# Binder design against bAvd-like domain-containing protein: a swap-by-swap walkthrough

The target is the bAvd-like domain-containing protein from the unclassified Parcubacteria group, and the binder is an antibody Fv.

Target sequence: MLDYADLVIFQKTYDLTLRMYPVISRFPKNQRYVLGQRIENILVSMILDIVEINKERGRDRSIKMKVLSDNLDDLKVLVRLAKDLRFISIKKYAIFIEKISEIGKLLGGWQKTLI

Starting binder, heavy and light chains: VH: QVQLVESGPGLVQPSQSLSITCTVSGFSLTDHRVHWVRQSPGKGLEWLGVIFDNGQADYNAAFISRLSITKDNSKSQVFFKMNSLQPNDTAVYYCDRDDDEDDVMLYWGQGTLVTVSA VL: DVLMTQSPLSLPVSLGDQASISCRSSQTSLPTEPDDFLEWYLQKPGQSPKLLIYKASNRAYGVPDRFSGSGSGTDFTLKISRVEAEDLGVYYCFQSFRGTNTFGGGTKLEIK

Computed backbone of the complex, before any changes:
Amino acid sequence: MLDYADLVIFQKTYDLTLRMYPVISRFPKNQRYVLGQRIENILVSMILDIVEINKERGRDRSIKMKVLSDNLDDLKVLVRLAKDLRFISIKKYAIFIEKISEIGKLLGGWQKTLI
Amino acid sequence: QVQLVESGPGLVQPSQSLSITCTVSGFSLTDHRVHWVRQSPGKGLEWLGVIFDNGQADYNAAFISRLSITKDNSKSQVFFKMNSLQPNDTAVYYCDRDDDEDDVMLYWGQGTLVTVSA
Amino acid sequence: DVLMTQSPLSLPVSLGDQASISCRSSQTSLPTEPDDFLEWYLQKPGQSPKLLIYKASNRAYGVPDRFSGSGSGTDFTLKISRVEAEDLGVYYCFQSFRGTNTFGGGTKLEIK
Repeated sequence: MLDYADLVIFQKTYDLTLRMYPVISRFPKNQRYVLGQRIENILVSMILDIVEINKERGRDRSIKMKVLSDNLDDLKVLVRLAKDLRFISIKKYAIFIEKISEIGKLLGGWQKTLI
Repeated sequence: QVQLVESGPGLVQPSQSLSITCTVSGFSLTDHRVHWVRQSPGKGLEWLGVIFDNGQADYNAAFISRLSITKDNSKSQVFFKMNSLQPNDTAVYYCDRDDDEDDVMLYWGQGTLVTVSA
Repeated sequence: DVLMTQSPLSLPVSLGDQASISCRSSQTSLPTEPDDFLEWYLQKPGQSPKLLIYKASNRAYGVPDRFSGSGSGTDFTLKISRVEAEDLGVYYCFQSFRGTNTFGGGTKLEIK
């Protein structure tokens, strides 16, 4: 079993979090405590879920992978909302969505290797 | 070419209001944030506030009770209004634009001197 | 409320000397590294401020490599390896973490 730090999906999710935290820190003040905090919570949850999935087997692992997939979907929606409200630029939106999609592809591949 | 130009009154009487217009060119106010900074002999540089792409503004807590920042996107203008000026508000006032990626103050106007008579 | 304390207030140098300017933030222990929000600005006489360093250590476009920024947490340093005449002016650190948006008091770099 690989350590979680060796997993590509962990590295990509951690890097996305490092990239997004400074951007969220610069949202308008009121939105940092609503939209910003929600995005931050999802990012941290995804990091922790990957760590737990790496430890788990069987049904518990499949359940946590579903949770991670749902969090990725939620993150896509909230990042689009941040772009539509003009808290992030169209350029930053495109970068973040590409990275989120990459993580989704890695999750799909990871699920297949556990059959 | 990105450019910002401040236009202010020069001299203001104590307790009166200051209005400064920042006229921008080379970019759209719908795509960038504009910050306000002043430089005074006693305190050096002070950050005063920012107006975001969508028209929301955040202010330095020390100024929030007397400062208003607004804009007109179609005129490419940002408006700075500060009430109840005192002699220690004498400063050079700058508007500046963010860097797209990191929200650092990259493009600065030349500044406008505002003197509050004693 | 965040205080950004710079030292020294005035730094007299000879051309060719190394210069070192310190900046300390009163803000402590944060979940993310505050160095992503630490910047250095130079204001030359009669000019607007100009960005030198962002994210504590990244040089802005066109800034010579004799300028280097370092530090993390609450303590940051700007170094100039060989001072040139064009480097004279007032240096300000700036922190914007979570909208704190605070300049240091400035350090005047001047000829002895």

Nobody has made or tested any binder described here: the structures and the effects on binding are all computed predictions. Residue numbers simply count along each chain.

## 1. Heavy-chain aspartate 53 to isoleucine, light-chain threonine 100 to serine

The baseline here is the starting design. Heavy-chain Asp53 sits in CDR-H2 and packs against the target's Arg86, an acid beside a base. Light-chain Thr100, in CDR-L3, has no steady contact with the target.

If this pair is engineered into the binder, the target is predicted to find it an essentially unchanged partner. The baseline stays as it was.

Ile53 still packs against Arg86, and Ser100 is as uninvolved as the threonine. Elsewhere, heavy-chain Arg33 loses its side-chain hydrogen bond to the backbone of Phe87. The acid at position 53 is probably not essential, since a greasy side chain can also rest on the long arm of Arg86.

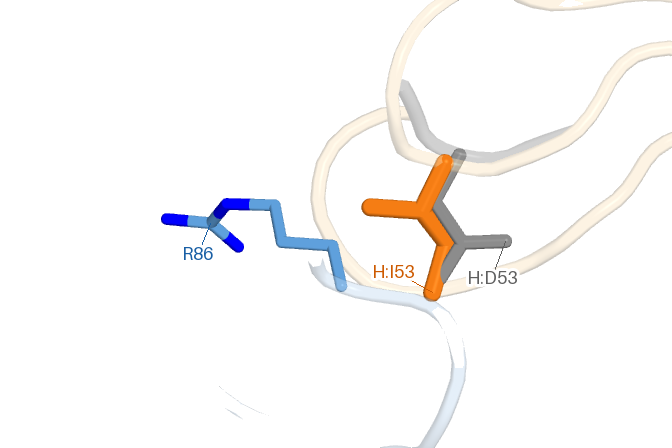
Close-up of heavy-chain aspartate 53 to isoleucine, with the old side chain in gray, the new one in orange and the target's Arg86 in blue. In every panel, a dashed line is a polar contact in that particular model; some don't hold up in repeat predictions, and the text doesn't count them.

## 2. Heavy-chain aspartate 100 to lysine, light-chain arginine 98 to lysine

Heavy-chain Asp100 is in CDR-H3, where its backbone hydrogen-bonds to the target's Lys92. Light-chain Arg98, in CDR-L3, makes only marginal contact with Ser25, Arg32 and Glu40.

If you make both swaps, predicted binding to the target goes up. The pair is carried forward into the baseline.

Light-chain Lys98 now packs on Ser25 and Arg32 and forms a salt bridge with Glu40. Heavy-chain Lys100 is less obviously at home, with its positive charge close to Arg86. Around them, heavy-chain Asp58 gains a salt bridge with Arg32 and Glu101 a hydrogen bond to Ser89. In exchange, Glu101 loses its salt bridge with Lys91, Asn54 its bond to the backbone of Leu85, and light-chain Glu39 its salt bridge with Arg26. The new Lys98–Glu40 charge pairing may help, but the two swaps can't be separated.

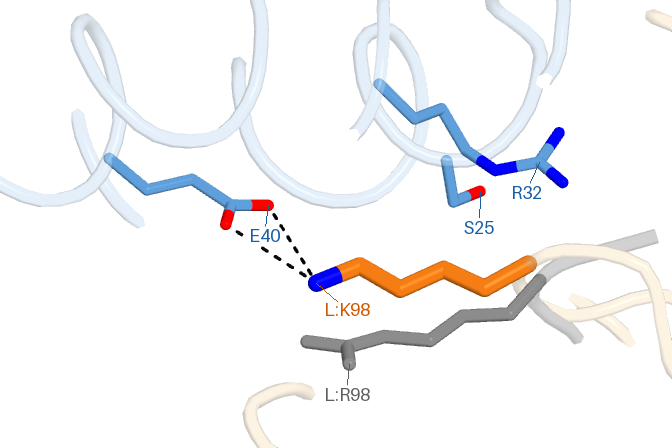
Close-up of light-chain arginine 98 to lysine, with the target's Ser25, Arg32 and Glu40.

## 3. Heavy-chain valine 104 to glutamine, light-chain aspartate 36 to threonine

Heavy-chain Val104, in CDR-H3, has no steady target contact. Light-chain Asp36, in CDR-L1, packs on the target's Pro22.

The double variant's affinity for the target is predicted to decrease. Neither swap is kept.

Gln104 finds nothing steady to touch, and Thr36 loses the contact with Pro22. Position 36 is the likelier source of trouble, because threonine gives up both that contact and a negative charge near a basic surface. With two swaps together, that remains a suspicion.

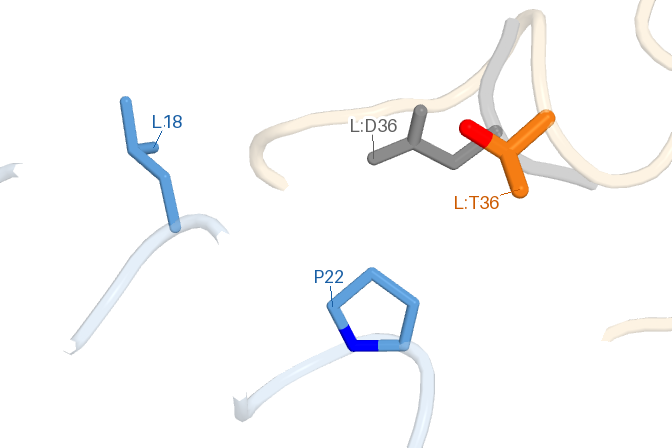
Close-up of light-chain aspartate 36 to threonine, with the target's Leu18 and Pro22.

## 4. Heavy-chain aspartate 103 to arginine, light-chain phenylalanine 97 to asparagine

Heavy-chain Asp103, in CDR-H3, packs against the target's Arg26. Light-chain Phe97, in CDR-L3, packs on Ser25.

Relative to the baseline, this pair likely makes a much looser binder, by a large predicted margin. The baseline doesn't change.

The model can't place this variant with confidence, so there are no new contacts to interpret. One likely problem is charge: Arg103 would put a positive side chain where an acid had faced Arg26. Phe97 also gives way to a smaller, polar residue, and the trial doesn't say how much each swap costs.

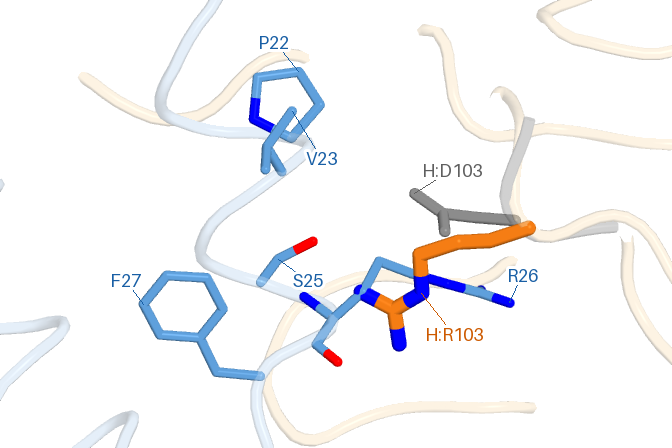
Close-up of heavy-chain aspartate 103 to arginine, laid onto the earlier design's pose, with the target's Pro22, Val23, Ser25, Arg26 and Phe27.

## 5. Light-chain glutamate 33 to leucine, light-chain aspartate 35 to serine

Both residues sit in CDR-L1, and neither has a steady contact with the target.

This variant is built from the baseline, and toward the target it is predicted to be the stronger binder. Both swaps are carried forward.

Leu33 and Ser35 don't touch the target steadily either. The changes appear elsewhere: heavy-chain Glu101 gains a salt bridge with Lys92, while the backbones of heavy-chain Asp102 and light-chain Lys98 gain hydrogen bonds to Arg26 and Ser25. Against that, heavy-chain Asp58 loses its salt bridge with Arg32, Asp103 its packing on Arg26, and Lys98 its packing on Ser25. The contacts at the swapped positions don't explain the gain.

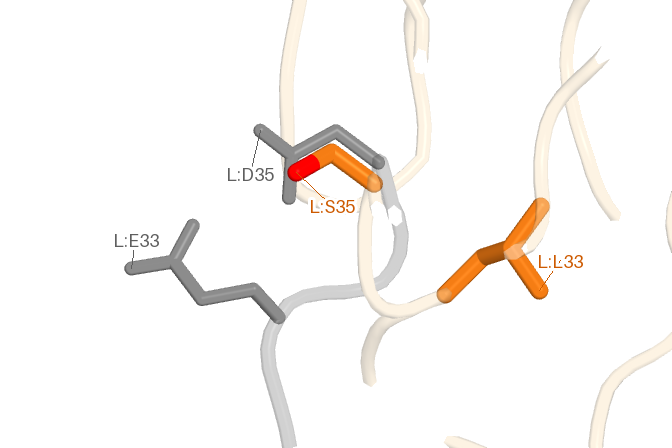
Close-up of light-chain glutamate 33 to leucine and aspartate 35 to serine, with the old binder laid onto the new pose and no target residue close enough to be drawn.

## 6. Heavy-chain lysine 100 to aspartate, light-chain lysine 98 to arginine

This trial puts the starting residues back at both positions. In the baseline, heavy-chain Lys100 packs on the target's Ser89 and sits near the like-charged Arg86. Light-chain Lys98 makes backbone hydrogen bonds to Ser25 and Arg32.

Here's my read on this pair: probably a loss in affinity, going by the prediction. The lysines stay in the baseline.

Asp100 does gain a salt bridge with Lys91, and both heavy-chain Arg33 and Asp103 now pack on Arg26. But Arg98 makes only marginal contact with Ser25 and Arg32, and heavy-chain Glu101 loses its hydrogen bond to Ser89 and its salt bridge with Lys92. A second acid next to Glu101 may disturb how that residue meets the target's lysines.

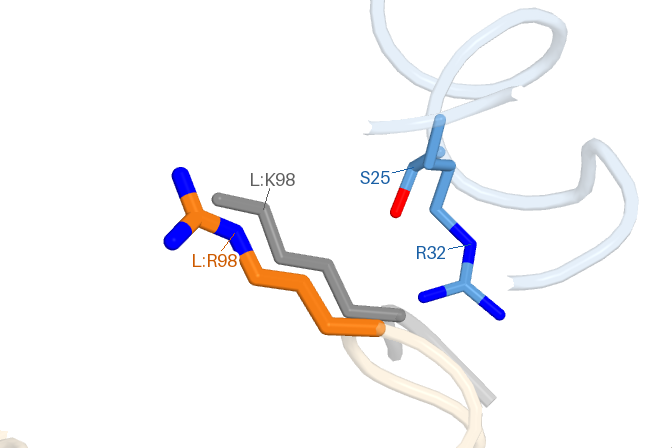
Close-up of light-chain lysine 98 to arginine, with the target's Ser25 and Arg32.

## 7. Light-chain serine 96 to glycine, light-chain phenylalanine 97 to leucine

These neighbors in CDR-L3 are both peripheral: Ser96 is marginally in contact with the target's Arg26, and Phe97 with Ser25.

If the pair is engineered into this binder, the target is predicted to find it a looser partner. The baseline stands.

Gly96 lies marginally near Ser25, and Leu97 has no steady contact. Heavy-chain Glu101 loses its backbone hydrogen bond to Lys92. There are gains too: heavy-chain Asp103 packs on Arg26, light-chain Pro31 on Tyr21, and light-chain Leu33 on Leu18. The contact changes are mixed and don't clearly account for the drop.

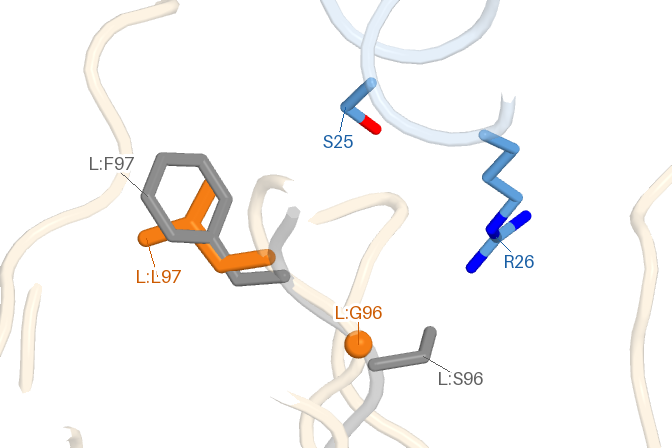
Close-up of light-chain serine 96 to glycine and phenylalanine 97 to leucine, with the target's Ser25 and Arg26.

## 8. Heavy-chain phenylalanine 52 to leucine, heavy-chain glutamate 101 to tyrosine

Heavy-chain Phe52, in CDR-H2, packs on the target's Phe27 and Pro28. Glu101, in CDR-H3, hydrogen-bonds to Ser89, packs on Lys91, and meets Lys92 through both a salt bridge and a backbone hydrogen bond.

If you make these two swaps, predicted binding to the target goes down sharply. Neither is kept.

No reliable pose comes out of the model, so what replaces those contacts is unknown. Tyrosine has no negative charge to offer the two lysines, which is a likely part of the cost. Leucine also removes an aromatic ring from position 52, and the trial can't divide the blame.

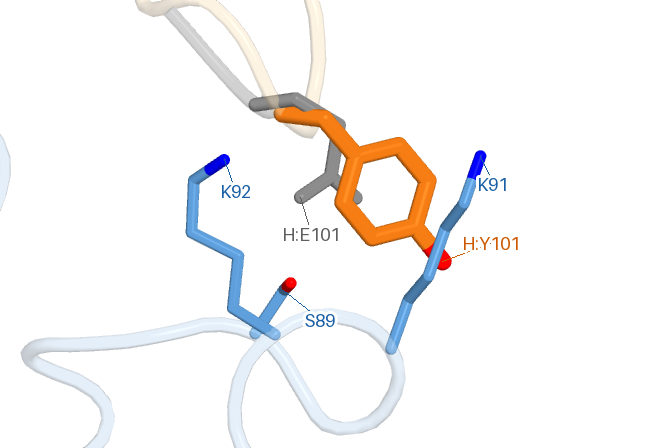
Close-up of heavy-chain glutamate 101 to tyrosine, laid onto the earlier design's pose, with the target's Ser89, Lys91 and Lys92.

## 9. Heavy-chain aspartate 53 to leucine, heavy-chain glutamate 101 to aspartate

Asp53 still packs on the target's Arg86, and Glu101 still holds its set of contacts with Ser89, Lys91 and Lys92.

The variant's affinity for the target is predicted to decrease. The baseline keeps both acids.

Leu53 packs on Arg86 much as the aspartate does, and heavy-chain Asn54 gains a side-chain hydrogen bond to the backbone of Leu85. Asp101, however, is left with only marginal contact with Lys92. Aspartate carries the same charge as glutamate on a shorter side chain, so reach is probably what is missing.

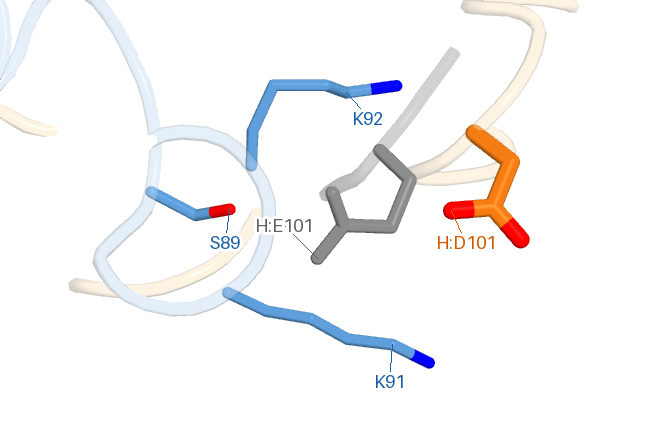
Close-up of heavy-chain glutamate 101 to aspartate, with the target's Ser89, Lys91 and Lys92.

## 10. Heavy-chain aspartate 58 to tryptophan, light-chain glycine 99 to glutamate

Heavy-chain Asp58, in CDR-H2, packs on the target's Lys29 and hydrogen-bonds to its backbone. Light-chain Gly99, in CDR-L3, is marginally in contact with Ser25 and Arg32.

Relative to the baseline, this pair likely makes a far looser binder, as the model sees it. Neither swap goes forward.

The predicted pose is too uncertain to yield contacts. Tryptophan is much bulkier than aspartate and has no negative charge to set against Lys29 and Arg32, which probably hurts. The part played by Glu99 is unresolved.

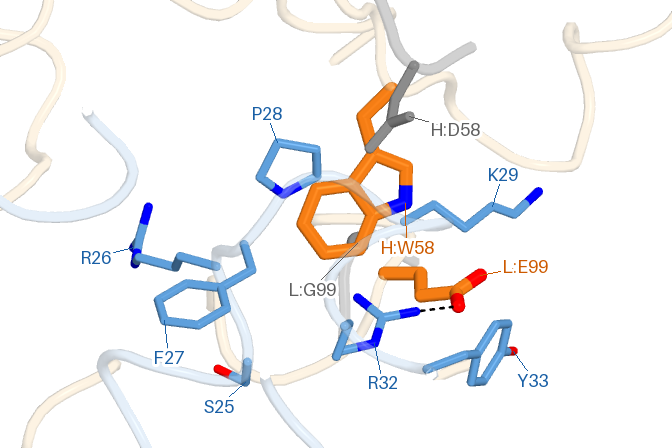
Close-up of heavy-chain aspartate 58 to tryptophan and light-chain glycine 99 to glutamate, with the target's Ser25, Arg26, Phe27, Pro28, Lys29, Arg32 and Tyr33.

## 11. Heavy-chain aspartate 53 to alanine, heavy-chain leucine 106 to aspartate

Asp53 packs on the target's Arg86, as before. Heavy-chain Leu106, in CDR-H3, has no steady target contact.

Built from the baseline, this variant is predicted to be the stronger binder toward the target. Both swaps join the baseline.

Ala53 has only marginal contact with Arg86, and Asp106 touches nothing steadily. Nearby, heavy-chain Asp103 now packs on Arg26 and forms a salt bridge with it, and the backbone of Lys100 hydrogen-bonds to Lys92. Glu101 loses its salt bridge with Lys92, and Asp102 its backbone bond to Arg26. The new Asp103–Arg26 charge pairing may contribute, but nothing shows which swap brings it about.

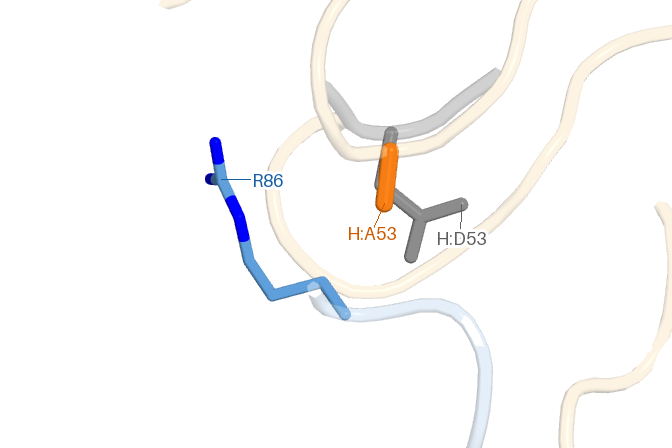
Close-up of heavy-chain aspartate 53 to alanine, with the target's Arg86.

## 12. Light-chain aspartate 36 to tyrosine, light-chain glycine 99 to asparagine

Light-chain Asp36 packs on the target's Pro22 and makes a backbone hydrogen bond to Arg26. Gly99 remains marginally in contact with Ser25 and Arg32.

Here's my read on this pair: probably a loss in affinity, again by prediction. The baseline is unchanged.

Tyr36 keeps Pro22 but loses the bond to Arg26. Asn99 actually adds contacts, packing on Lys29 and hydrogen-bonding to Arg32. Light-chain Leu33 also packs on Tyr21 and Lys98 on Arg32, while Lys98 loses its backbone bond to Ser25. Like threonine at this position, tyrosine removes the negative charge near Arg26, which may outweigh the additions.

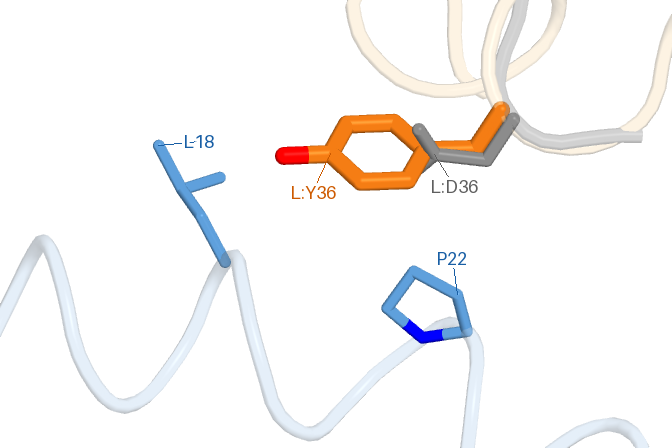
Close-up of light-chain aspartate 36 to tyrosine, with the target's Leu18 and Pro22.

## 13. Heavy-chain aspartate 58 to asparagine, heavy-chain lysine 100 to threonine

Asp58 packs on the target's Pro28 and Lys29, hydrogen-bonds to the backbone of Lys29, and forms a salt bridge with Arg32. Lys100 packs on Ser89, and its backbone hydrogen-bonds to Lys92.

If this pair is engineered in, the target is predicted to find it a far looser partner. Asp58 and Lys100 stay.

Asn58 keeps everything except the salt bridge, and Thr100 keeps both of the lysine's contacts. Heavy-chain Asp31 even gains a salt bridge with Arg86, and Ala53 packs there too. The missing negative charge at position 58 is the plainest candidate for the loss, although Thr100 may share in it.

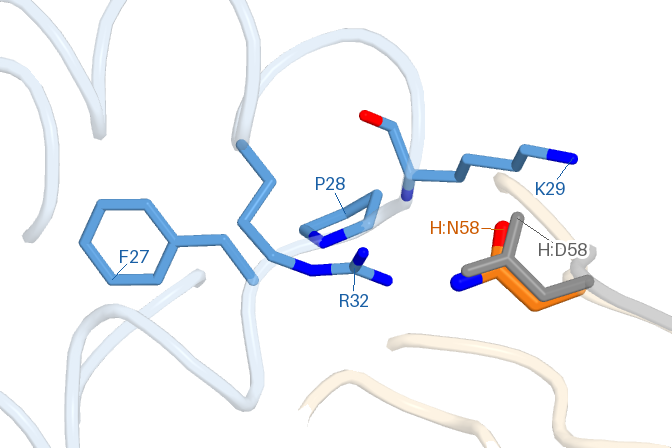
Close-up of heavy-chain aspartate 58 to asparagine, with the target's Phe27, Pro28, Lys29 and Arg32.

## 14. Heavy-chain phenylalanine 52 to tyrosine, light-chain phenylalanine 97 to leucine

Heavy-chain Phe52 packs on the target's Phe27 and Pro28. Light-chain Phe97 is marginally in contact with Ser25.

If you make this pair of swaps, predicted binding to the target more or less stays put. The baseline keeps both phenylalanines.

Tyr52 packs on the same two residues, and Leu97 is as marginal as the phenylalanine. The one loss is heavy-chain Asp58's packing on Pro28. Tyrosine probably serves because it keeps the aromatic ring.

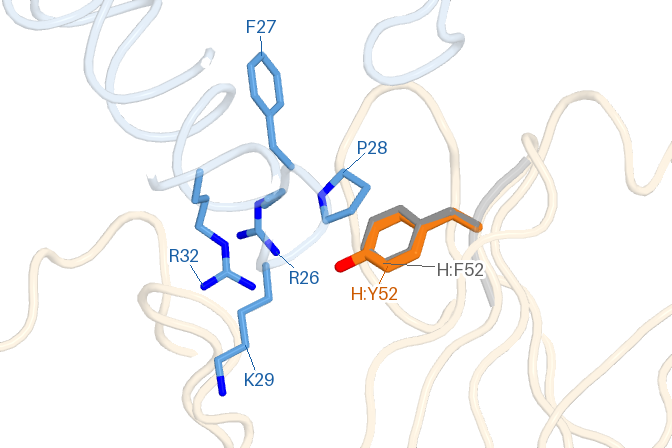
Close-up of heavy-chain phenylalanine 52 to tyrosine, with the target's Arg26, Phe27, Pro28, Lys29 and Arg32.

## 15. Heavy-chain asparagine 54 to serine, heavy-chain aspartate 98 to threonine

Heavy-chain Asn54, in CDR-H2, has marginal contact with the target's Leu85, Arg86 and Phe87. Asp98, at the CDR-H3 end of the chain, has no steady contact.

The variant's affinity for the target is predicted to increase. Both swaps are carried forward.

Ser54 now packs on Phe87, while Thr98 touches nothing steadily. Heavy-chain Asp31 gains a salt bridge with Arg86, and Glu101 one with Lys92. Lys100 loses both its packing on Ser89 and its backbone bond to Lys92, and Asp103 loses a salt bridge with Lys92. The smaller serine may fit better against Phe87, but the swaps arrive together.

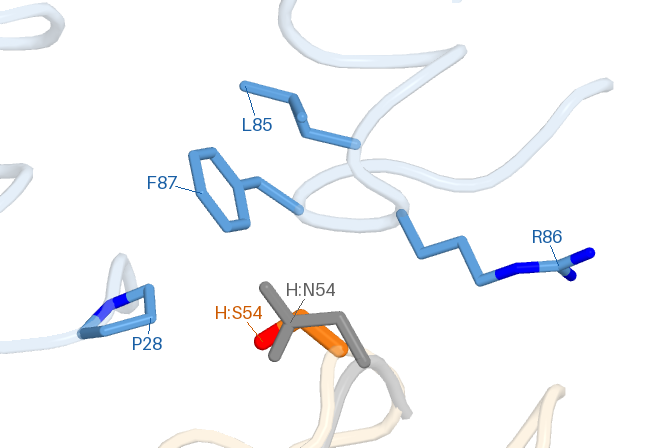
Close-up of heavy-chain asparagine 54 to serine, with the target's Pro28, Leu85, Arg86 and Phe87.

## The overall best design

The last variant is the overall best, and it is predicted to bind far better than the starting design. It carries heavy-chain Ala53, Ser54, Thr98, Lys100 and Asp106, with light-chain Leu33, Ser35 and Lys98.

Final binder, heavy and light chains: VH: QVQLVESGPGLVQPSQSLSITCTVSGFSLTDHRVHWVRQSPGKGLEWLGVIFASGQADYNAAFISRLSITKDNSKSQVFFKMNSLQPNDTAVYYCDRTDKEDDVMDYWGQGTLVTVSA VL: DVLMTQSPLSLPVSLGDQASISCRSSQTSLPTLPSDFLEWYLQKPGQSPKLLIYKASNRAYGVPDRFSGSGSGTDFTLKISRVEAEDLGVYYCFQSFKGTNTFGGGTKLEIK

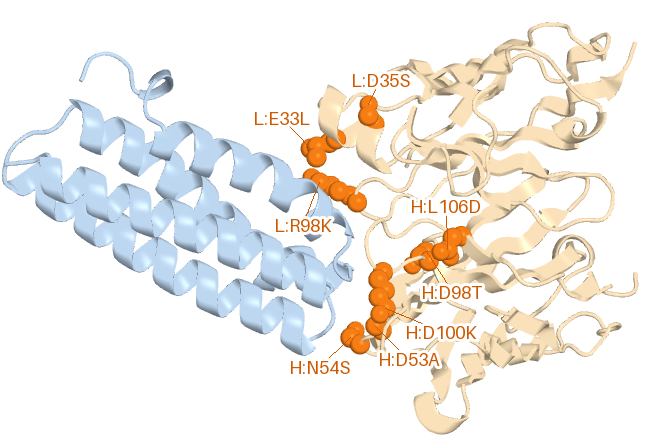
The whole final complex, with the target in pale blue, the binder in pale orange, and the side chains that differ from the start as orange spheres.

## What this target wants from a binder

This face of the target is rich in arginine and lysine, and the predictions favor well-placed acids against it. Heavy-chain position 101 favors glutamate, facing Lys91 and Lys92: both the shorter aspartate and the uncharged tyrosine come out worse, each alongside another swap. Position 58 favors aspartate near Lys29 and Arg32, since tryptophan and asparagine both sit in variants with large predicted losses. Position 103 favors an acid facing Arg26, and arginine there looks risky. Light-chain Asp36 also seems worth keeping, as both replacements go with losses.

More acid is not always better, though. Aspartate at heavy-chain position 100 does worse than lysine in both directions of that exchange, always together with the arginine–lysine change at light-chain position 98, so the pair is best kept together.

Heavy-chain position 52 wants an aromatic side chain against Phe27 and Pro28. Phenylalanine and tyrosine look interchangeable, while leucine appears only in a poor variant that also loses Glu101. Position 53 is tolerant, and a small alanine is in the best design. Position 54 appears to suit a small serine beside Phe87.

Finally, some predicted gains come with swaps that never touch the target, such as those at light-chain positions 33 and 35. The contacts don't explain them, so treat them as observations from the model rather than as rules.